The target was a DinB family protein from Gemmatimonadota.

Target sequence: MPQRTQKNDPYRAPNPATIERRSLAPQSGEFAEYYGRYVALVEPGDIVATLASQIIETVDFLRGIPAERTTAGYAPGKWSIRDVVLHIADAERIFMYRALRIGRGDSTPLASFDENAYTPLAGANARSMDGLLTELLAVRESTLELLSGLPVEAWDRRGIASEKPVSVRALAWITAGHEVHHRRIVRERYL

Starting binder: MSRLDRRYLRLAKRAYPLNEEEVQAVAASLSGRTPGGRSYTPSERRRYERTLAGLARRIAELRAS

Structure prediction before any mutation:
């Protein structure tokens, strides 16, 4: 059986054409206008490389928060930090489910989701930050495998989610920007 | 190493081109113990701390570019 080496790492730089395709930012029309605020937060470059490095920055930040500060919101009715962390993981799962179906050419219109209905039922405050961050990293590992495995033409495929057009490329950028958005909220409002 | 630390290290290796010394230094900082389970000597700790400082500078340069 062939021996695996570091040269066989699936996240090492693919051929230049794949890197170029993964580096294209989504254009107007590849995502609902609402998501522009997330797309705008993402640095240019290969989005798979960005997702790989960005999660390390996010976990470095989150694991440094004192545990006693993580179970409360910054104001009445606001999510706790633990709710925010689990929401980031939930949203990434949903965005990547959409990327999977659209990337496979599935034209089925895909449902919206209501994070405000999810959060009270998710039980985030009953879980440790270490457990939540373990889940967040597991979700990111799955994302990196999915996106790294996409044929180059899949990145341009478009579908309908929440009754609006969205491309696979846009979903990857939205995932990165949504994480940055929530990280900034935690830093600016909760700390 | 905890489950969180093992995933963190795996993802760090994917995110950055870490050499073997840097991998060892990250693992040491997360666990506080050698692969065999003993505590690091003060000299070993100083060495991996220097490696981590160098790594942090390199990562900051990558983020700025």
């Amino acid at each position: 059986m062939p021996q695996r080496t570091q040269k066989n790492d699936p996240y090492r730089a693919p051929n230049p054409a794949t890197i170029e395709r993964r580096s294209l930012a989504p254009q107007s029309g590849e995502f609902a206008e609402y998501y522009g605020r997330y797309v705008a937060l993402v640095e240019p470059g290969d989005i798979v490389a960005t997702l790989a490095s960005q999660i390390i920055e996010t976990v470095d930040f989150l694991r440094g928060i004192p545990a006693e500060r993580t179970t409360a919101g910054y104001a009445p009715g606001k999510w706790s930090i633990r709710d925010v962390v689990l929401h980031i993981a939930d949203a990434e799962r949903i965005f990547m489910y959409r990327a999977l179906r659209i990337g496979r050419g599935d034209s089925t219109p895909l449902a919206s989701f209501d994070e405000n209905a999810y959060t009270p039922l998710a039980g985030a405050n009953a879980r440790s930050m270490d457990g939540l961050l373990t889940e967040l990293l597991a979700v990111r590992e799955s994302t990196l495998e999915l996106l790294s495995g996409l044929p180059v033409e899949a990145w341009d495929r478009r579908g309908i989610a929440s009754e609006k057009p969205v491309s696979v490329r846009a979903l990857a950028w939205i995932t990165a920007g949504h994480e940055v958005h929530h990280r900034r909220i935690v830093r600016e409002r909760y700390l | 190493m905890s489950r969180l630390d093992r995933r963190y290290l795996r993802l760090a290796k994917r995110a950055y081109p870490l050499n073997e010394e840097e991998v060892q230094a990250v693992a040491a900082s997360l666990s506080g113990r050698t692969p065999g389970g003993r505590s690091y000597t003060p000299s070993e700790r100083r060495r991996y701390e220097r490696t981590l400082a160098g790594l942090a500078r390199r990562i900051a340069e990558l983020r700025a570019s």

All structures and binding effects described here came from computation, not experiment.

## Design 1: Asp5Leu + Tyr8Phe

With Asp5Leu + Tyr8Phe, predicted affinity was far lower than for the starting binder, which served as the reference until a design surpassed it. Binder Asp5 had formed a salt bridge with target Arg63, whereas Leu5 found no lasting partner. Phe8 still lay against target Ile56 and Val59, but lacked the hydroxyl that had hydrogen-bonded to Asp60. Either polar loss could have contributed.

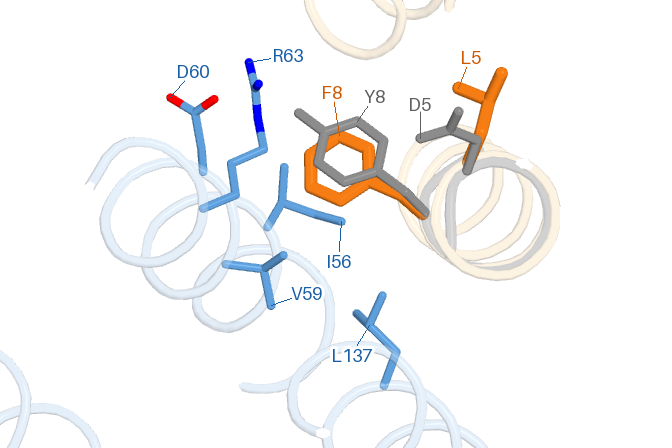
Asp5Leu + Tyr8Phe, with old side chains in gray, new ones in orange, and target Ile56, Val59, Asp60 and Arg63 in blue. Dashes in these pictures mark polar contacts in a single prediction; only those that persist from model to model count as bonds in the text.

## Design 2: Leu11Arg + Arg14Lys

Leu11Arg + Arg14Lys came out far behind in the prediction. In the reference, binder Leu11 rested against target Leu137 and Glu141, while binder Arg14 lay along Leu144 and paired with Glu145. The variant could not be placed reliably on the target, so its contacts were unknown. Forcing a charge against Leu137 was a plausible cost, though neither substitution was tested alone.

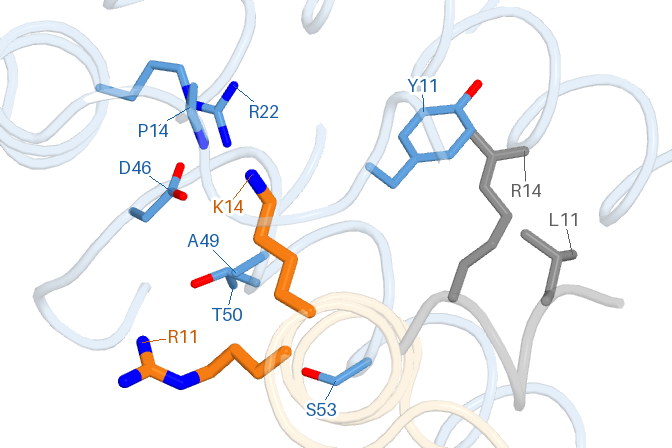
Leu11Arg + Arg14Lys overlaid on the reference pose, with target residues including Tyr11, Asp46, Ala49 and Ser53.

## Design 3: Leu4Ile + Arg14Gln

The Leu4Ile + Arg14Gln binder was predicted to bind much more weakly than the reference. Ile4 kept leucine's target neighbors, Arg63, Asp130 and Leu133, and added Leu137. Neutral Gln14 lost the salt bridge to target Glu145 and only grazed Pro10, Tyr11 and Leu144. That made position 14 the likelier culprit, without clearing the isoleucine.

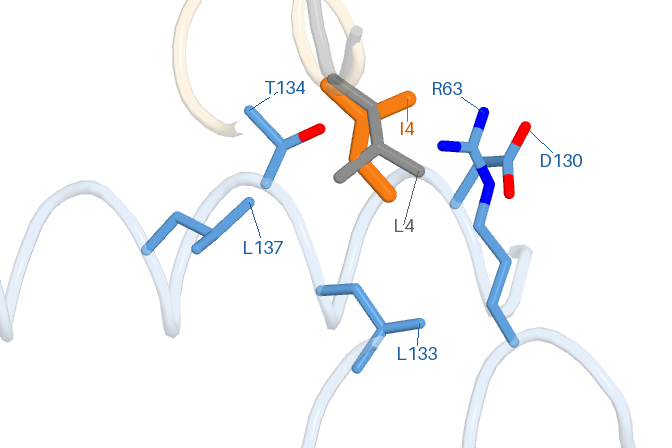
Leu4Ile among target Arg63, Asp130, Leu133, Thr134 and Leu137.

## Design 4: Pro17Arg

Pro17Arg came out ahead in the prediction and became the new reference. Proline had made no lasting target contact, and arginine merely brushed target Ala13, while neighboring binder Tyr16 gained a contact with target Ile56. The benefit may have been indirect: proline lacks the backbone NH that a helix uses for hydrogen bonding. The added positive charge might also have suited this largely acidic target surface.

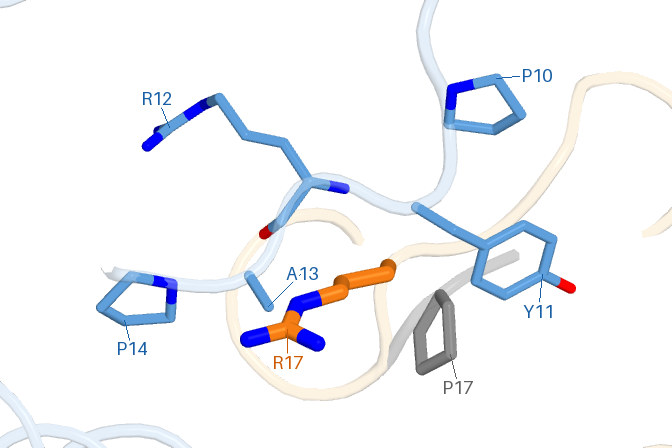
Pro17Arg beside the target stretch from Pro10 to Pro14.

## Design 5: Asn19Asp + Glu22Asp

Asn19Asp + Glu22Asp made binding far less likely, by the model. Neither binder position held a stable target contact before or after, so the contacts did not explain the drop. Aspartate is a relatively poor helix former, and placing two of them a turn apart may have unsettled the first helix.

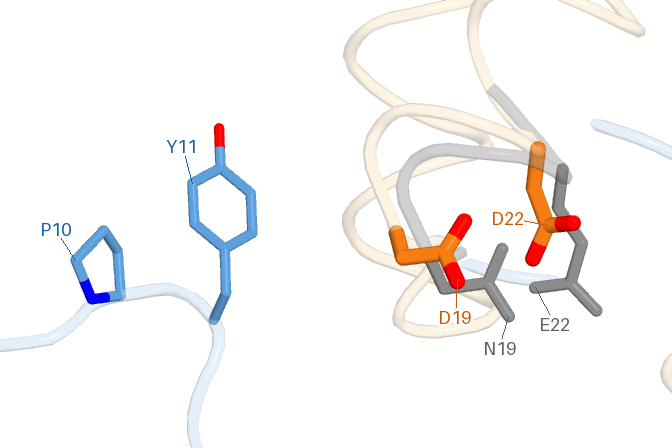
Asn19Asp + Glu22Asp with target Pro10 and Tyr11.

## Design 6: Leu4Glu

Predicted affinity was far lower with Leu4Glu. Leucine had nestled among target Arg63, Asp130 and Leu133. Glutamate still touched Leu133 and formed a salt bridge with Arg63, but it also brought its negative charge near Asp130. Repulsion and the cost of stripping water from a carboxylate probably outweighed the new bridge, a reason to check every neighbor of an added charge.

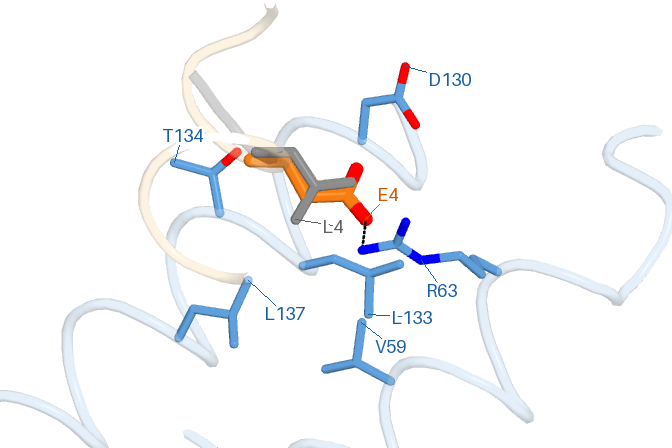
Leu4Glu with target residues including Arg63, Asp130 and Leu133.

## Design 7: Arg17Lys

Arg17Lys left predicted affinity about unchanged, and the reference kept arginine. Lysine gave up the faint contact with target Ala13 at no evident cost. This suggested that the earlier gain at position 17 had not depended on that contact.

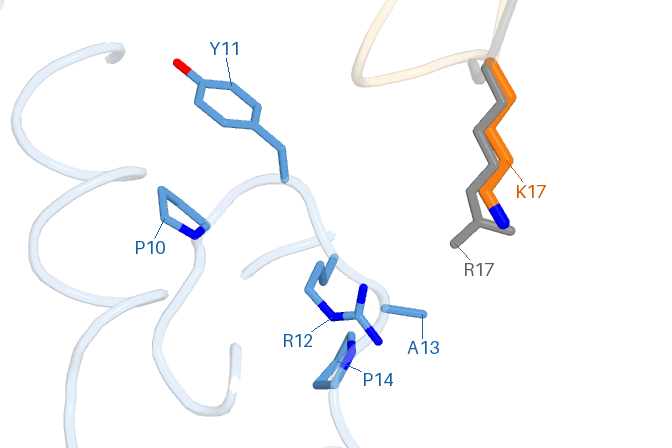
Arg17Lys alongside target Pro10 through Pro14.

## Design 8: Leu30Phe + Arg63His

Leu30Phe + Arg63His finished roughly level with the reference in the prediction and was not adopted. Binder residue 30 only skimmed target Arg63, whether leucine or phenylalanine. The binder's own Arg63, in the second helix, had formed a salt bridge with target Glu57, and histidine offered a hydrogen bond instead. The site appeared to tolerate that exchange.

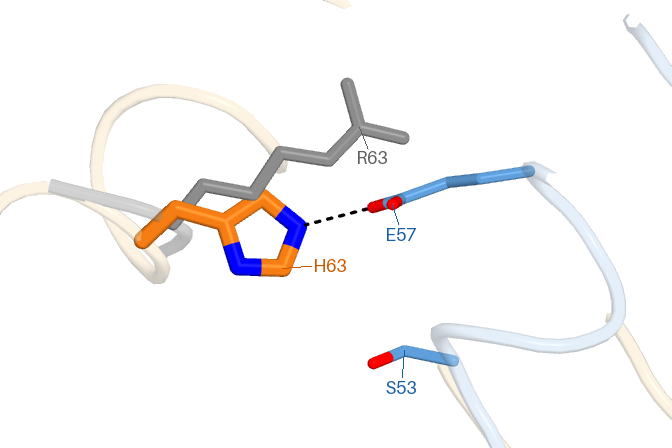
The binder's Arg63His substitution with target Ser53 and Glu57.

## Design 9: Arg17Asn

With Arg17Asn, the binder was predicted to bind more weakly. The light touch on target Ala13 disappeared, as did the salt bridge between binder Arg63 and target Glu57. Lysine had also lost the Ala13 contact without penalty, so a likelier explanation was that position 17 preferred a long, positive, helix-friendly side chain.

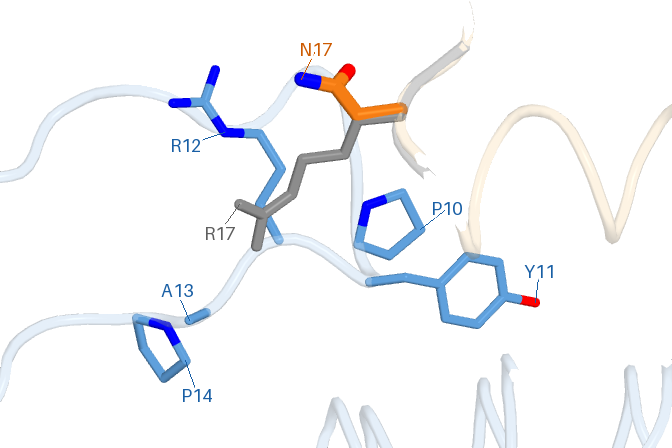
Arg17Asn with target Pro10, Tyr11, Arg12, Ala13 and Pro14.

## Design 10: Asp5Glu

Asp5Glu made little difference to predicted affinity, so aspartate stayed. The longer side chain kept the negative charge, but the salt bridge with target Arg63 dwindled to a glancing contact. That bridge therefore seemed dispensable, at least while an acid remained nearby, and its loss alone was unlikely to explain Design 1.

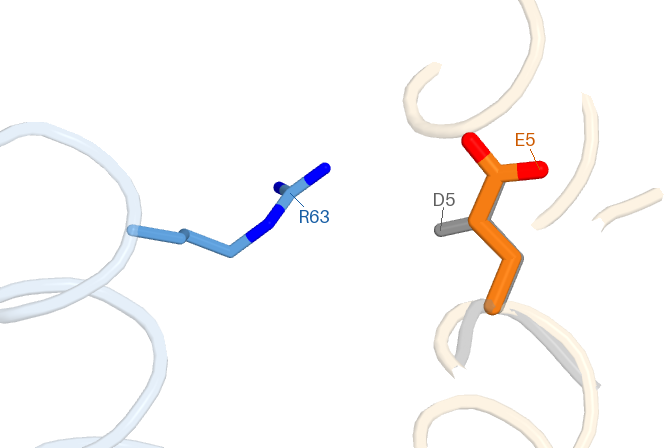
Asp5Glu and target Arg63.

## Design 11: Leu11Tyr

Leu11Tyr came out behind the reference in the prediction. Leucine had contacted target Leu137 and Glu141; tyrosine also reached Ala52, Ile55, Ile56 and Leu144 and hydrogen-bonded to the Ala52 backbone. But the binder shifted: despite new hydrogen bonds elsewhere, its Arg10 lost a salt bridge with target Glu141, and its Ala15 left target Ala52 and Ser53. The ring was probably too bulky to fit without displacing its neighbors.

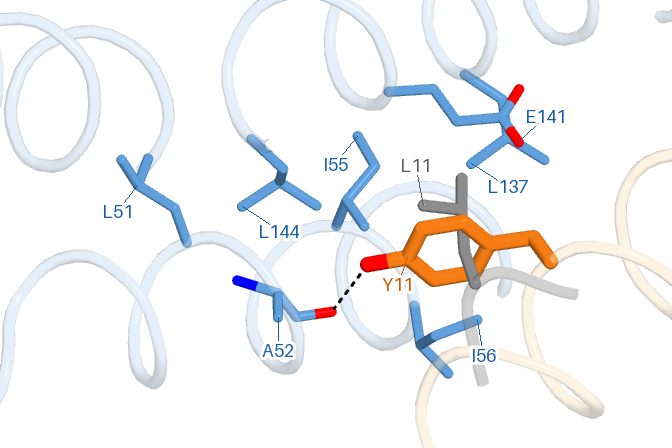
Leu11Tyr amid target residues including Ala52, Ile56, Leu137, Glu141 and Leu144.

## Design 12: Arg7Leu + Glu21Arg

Arg7Leu + Glu21Arg was predicted to bind more tightly, and both substitutions joined Pro17Arg in the reference. Leu7 surrendered the salt bridge with target Glu141 but kept contact with Leu137 and Ala138 and added Thr134, a mostly nonpolar patch suited to leucine. Arg21 reached target Ala13, where glutamate had lacked a partner.

The binder also resettled. Its Leu18 met target Val48 and Ala49, and its Asn19 hydrogen-bonded to the Ala49 backbone, while its Tyr16 left target Ser53 and Ile56. The gain could not be assigned to either substitution alone.

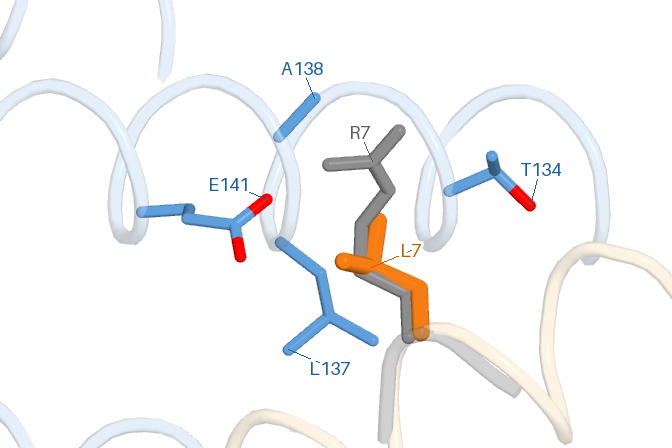
Arg7Leu with target Thr134, Leu137, Ala138 and Glu141.

## Design 13: Tyr8Leu + Arg21Glu

Predicted affinity was lower for Tyr8Leu + Arg21Glu than for the new reference. Leu8 stayed against target Ile56 and Val59 but lost the hydrogen bond to Asp60, and binder Glu21 no longer reached target Ala13. The binder moved, regaining some older contacts while its Leu7, Ala12 and Leu18 parted from target Ala138, Ile56 and Val48, respectively. Both designs lacking Tyr8 had now fallen behind, hinting that its hydroxyl mattered, though each carried a second substitution.

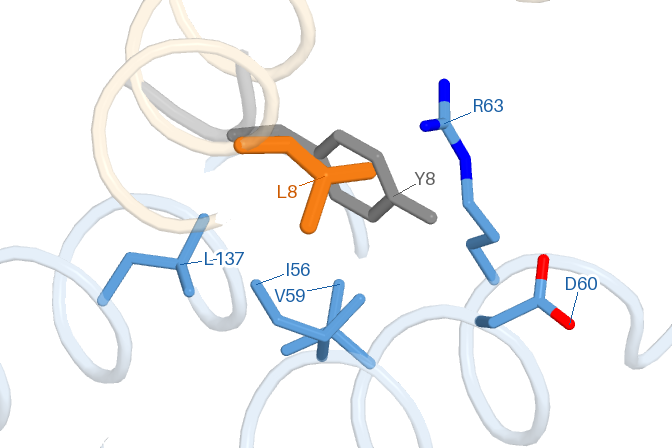
Tyr8Leu with target Ile56, Val59, Asp60, Arg63 and Leu137.

## Design 14: Glu22Met + Ala25Ile

Glu22Met + Ala25Ile was more likely to bind, by the model, and the pair was carried forward. Binder Glu22 had sat against target Asp46, acid beside acid. Methionine kept that contact without the charge and also reached target Ile19, as did Ile25, where alanine had made no lasting contact. Relieved repulsion and added hydrophobic burial plausibly outweighed the contacts lost by binder Arg21 with target Ala13 and by binder Arg38 with target Ser23 and Leu24.

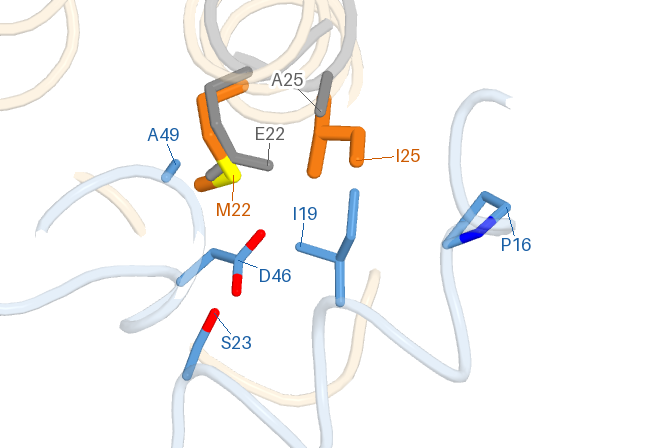
Glu22Met + Ala25Ile with target Pro16, Ile19, Ser23, Asp46 and Ala49.

## Design 15: Gly36Ser + Leu62Lys

The prediction put Gly36Ser + Leu62Lys about even with the reference, which was retained. In the binder's loop, serine grazed target Glu20 much as glycine had. In the second helix, Lys62 replaced a leucine with no regular partner and brought a positive charge near target Arg63. Exposure to water may have softened that repulsion.

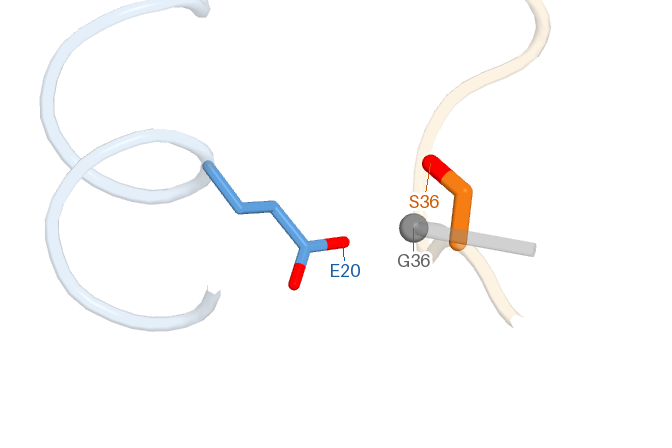
Gly36Ser near target Glu20.

## Design 16: Gly36Ser

Gly36Ser alone left predicted affinity essentially where it was and was not kept. This time the marginal contact with target Glu20 vanished, suggesting that this loop position contributed little to the interface.

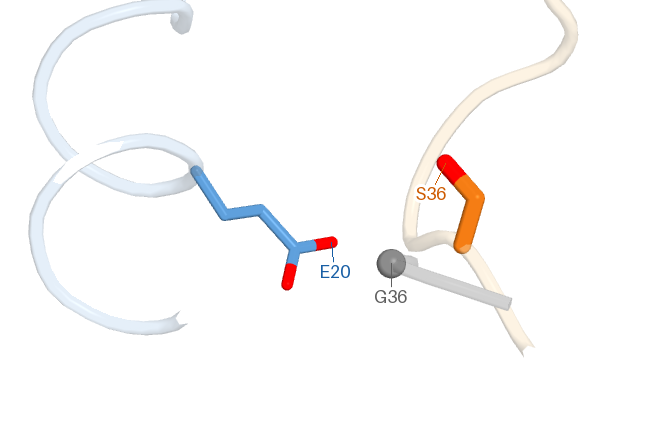
The single substitution Gly36Ser with target Glu20.

## The resulting binder

Design 14 was the best overall, carrying Arg7Leu + Pro17Arg + Glu21Arg + Glu22Met + Ala25Ile. It came out far ahead of the starting binder in the prediction, with a confidently modelled interface.

Final sequence: MSRLDRLYLRLAKRAYRLNERMVQIVAASLSGRTPGGRSYTPSERRRYERTLAGLARRIAELRAS

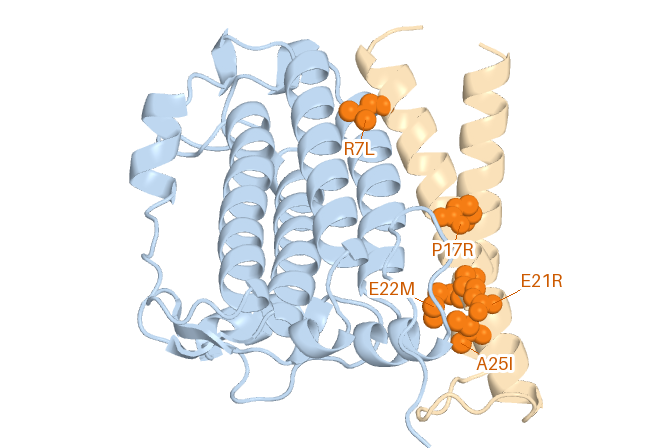
The whole final complex, with the target in pale blue, the binder in pale orange and the substituted side chains as orange spheres.

## What the target wanted

The predictions favored a first helix that laid nonpolar side chains along the target: binder Leu4 on Leu133, Leu7 and Leu11 on Leu137, Leu18 on Val48 and Ala49, and Met22 and Ile25 on Ile19. Binder Tyr8 covered target Ile56 and Val59 while hydrogen-bonding to Asp60, and the binder's small Ala12 and Ala15 sat against that same target helix.

Around this strip, the favored design matched binder arginines to target acids: Arg10 to Glu141, Arg14 to Glu145 and, from the second helix, the untested Arg47 to Glu43 and Arg58 to Asp60. Binder Asn19 and Arg21 hydrogen-bonded to the target backbone at Ala49 and Pro14. Position 17 did best with arginine or lysine, and position 5 accepted either acid.

The predictions disfavored glutamate at binder position 4, a bulky tyrosine at 11, and proline or asparagine at 17. With less certainty, because the substitutions came in pairs, they also argued against replacing Tyr8 or Arg14, placing a charge at 11, or having acids at 19 and 22. Extra contacts did not pay when they came with a like-charged neighbor or, as with tyrosine at 11, displaced established ones.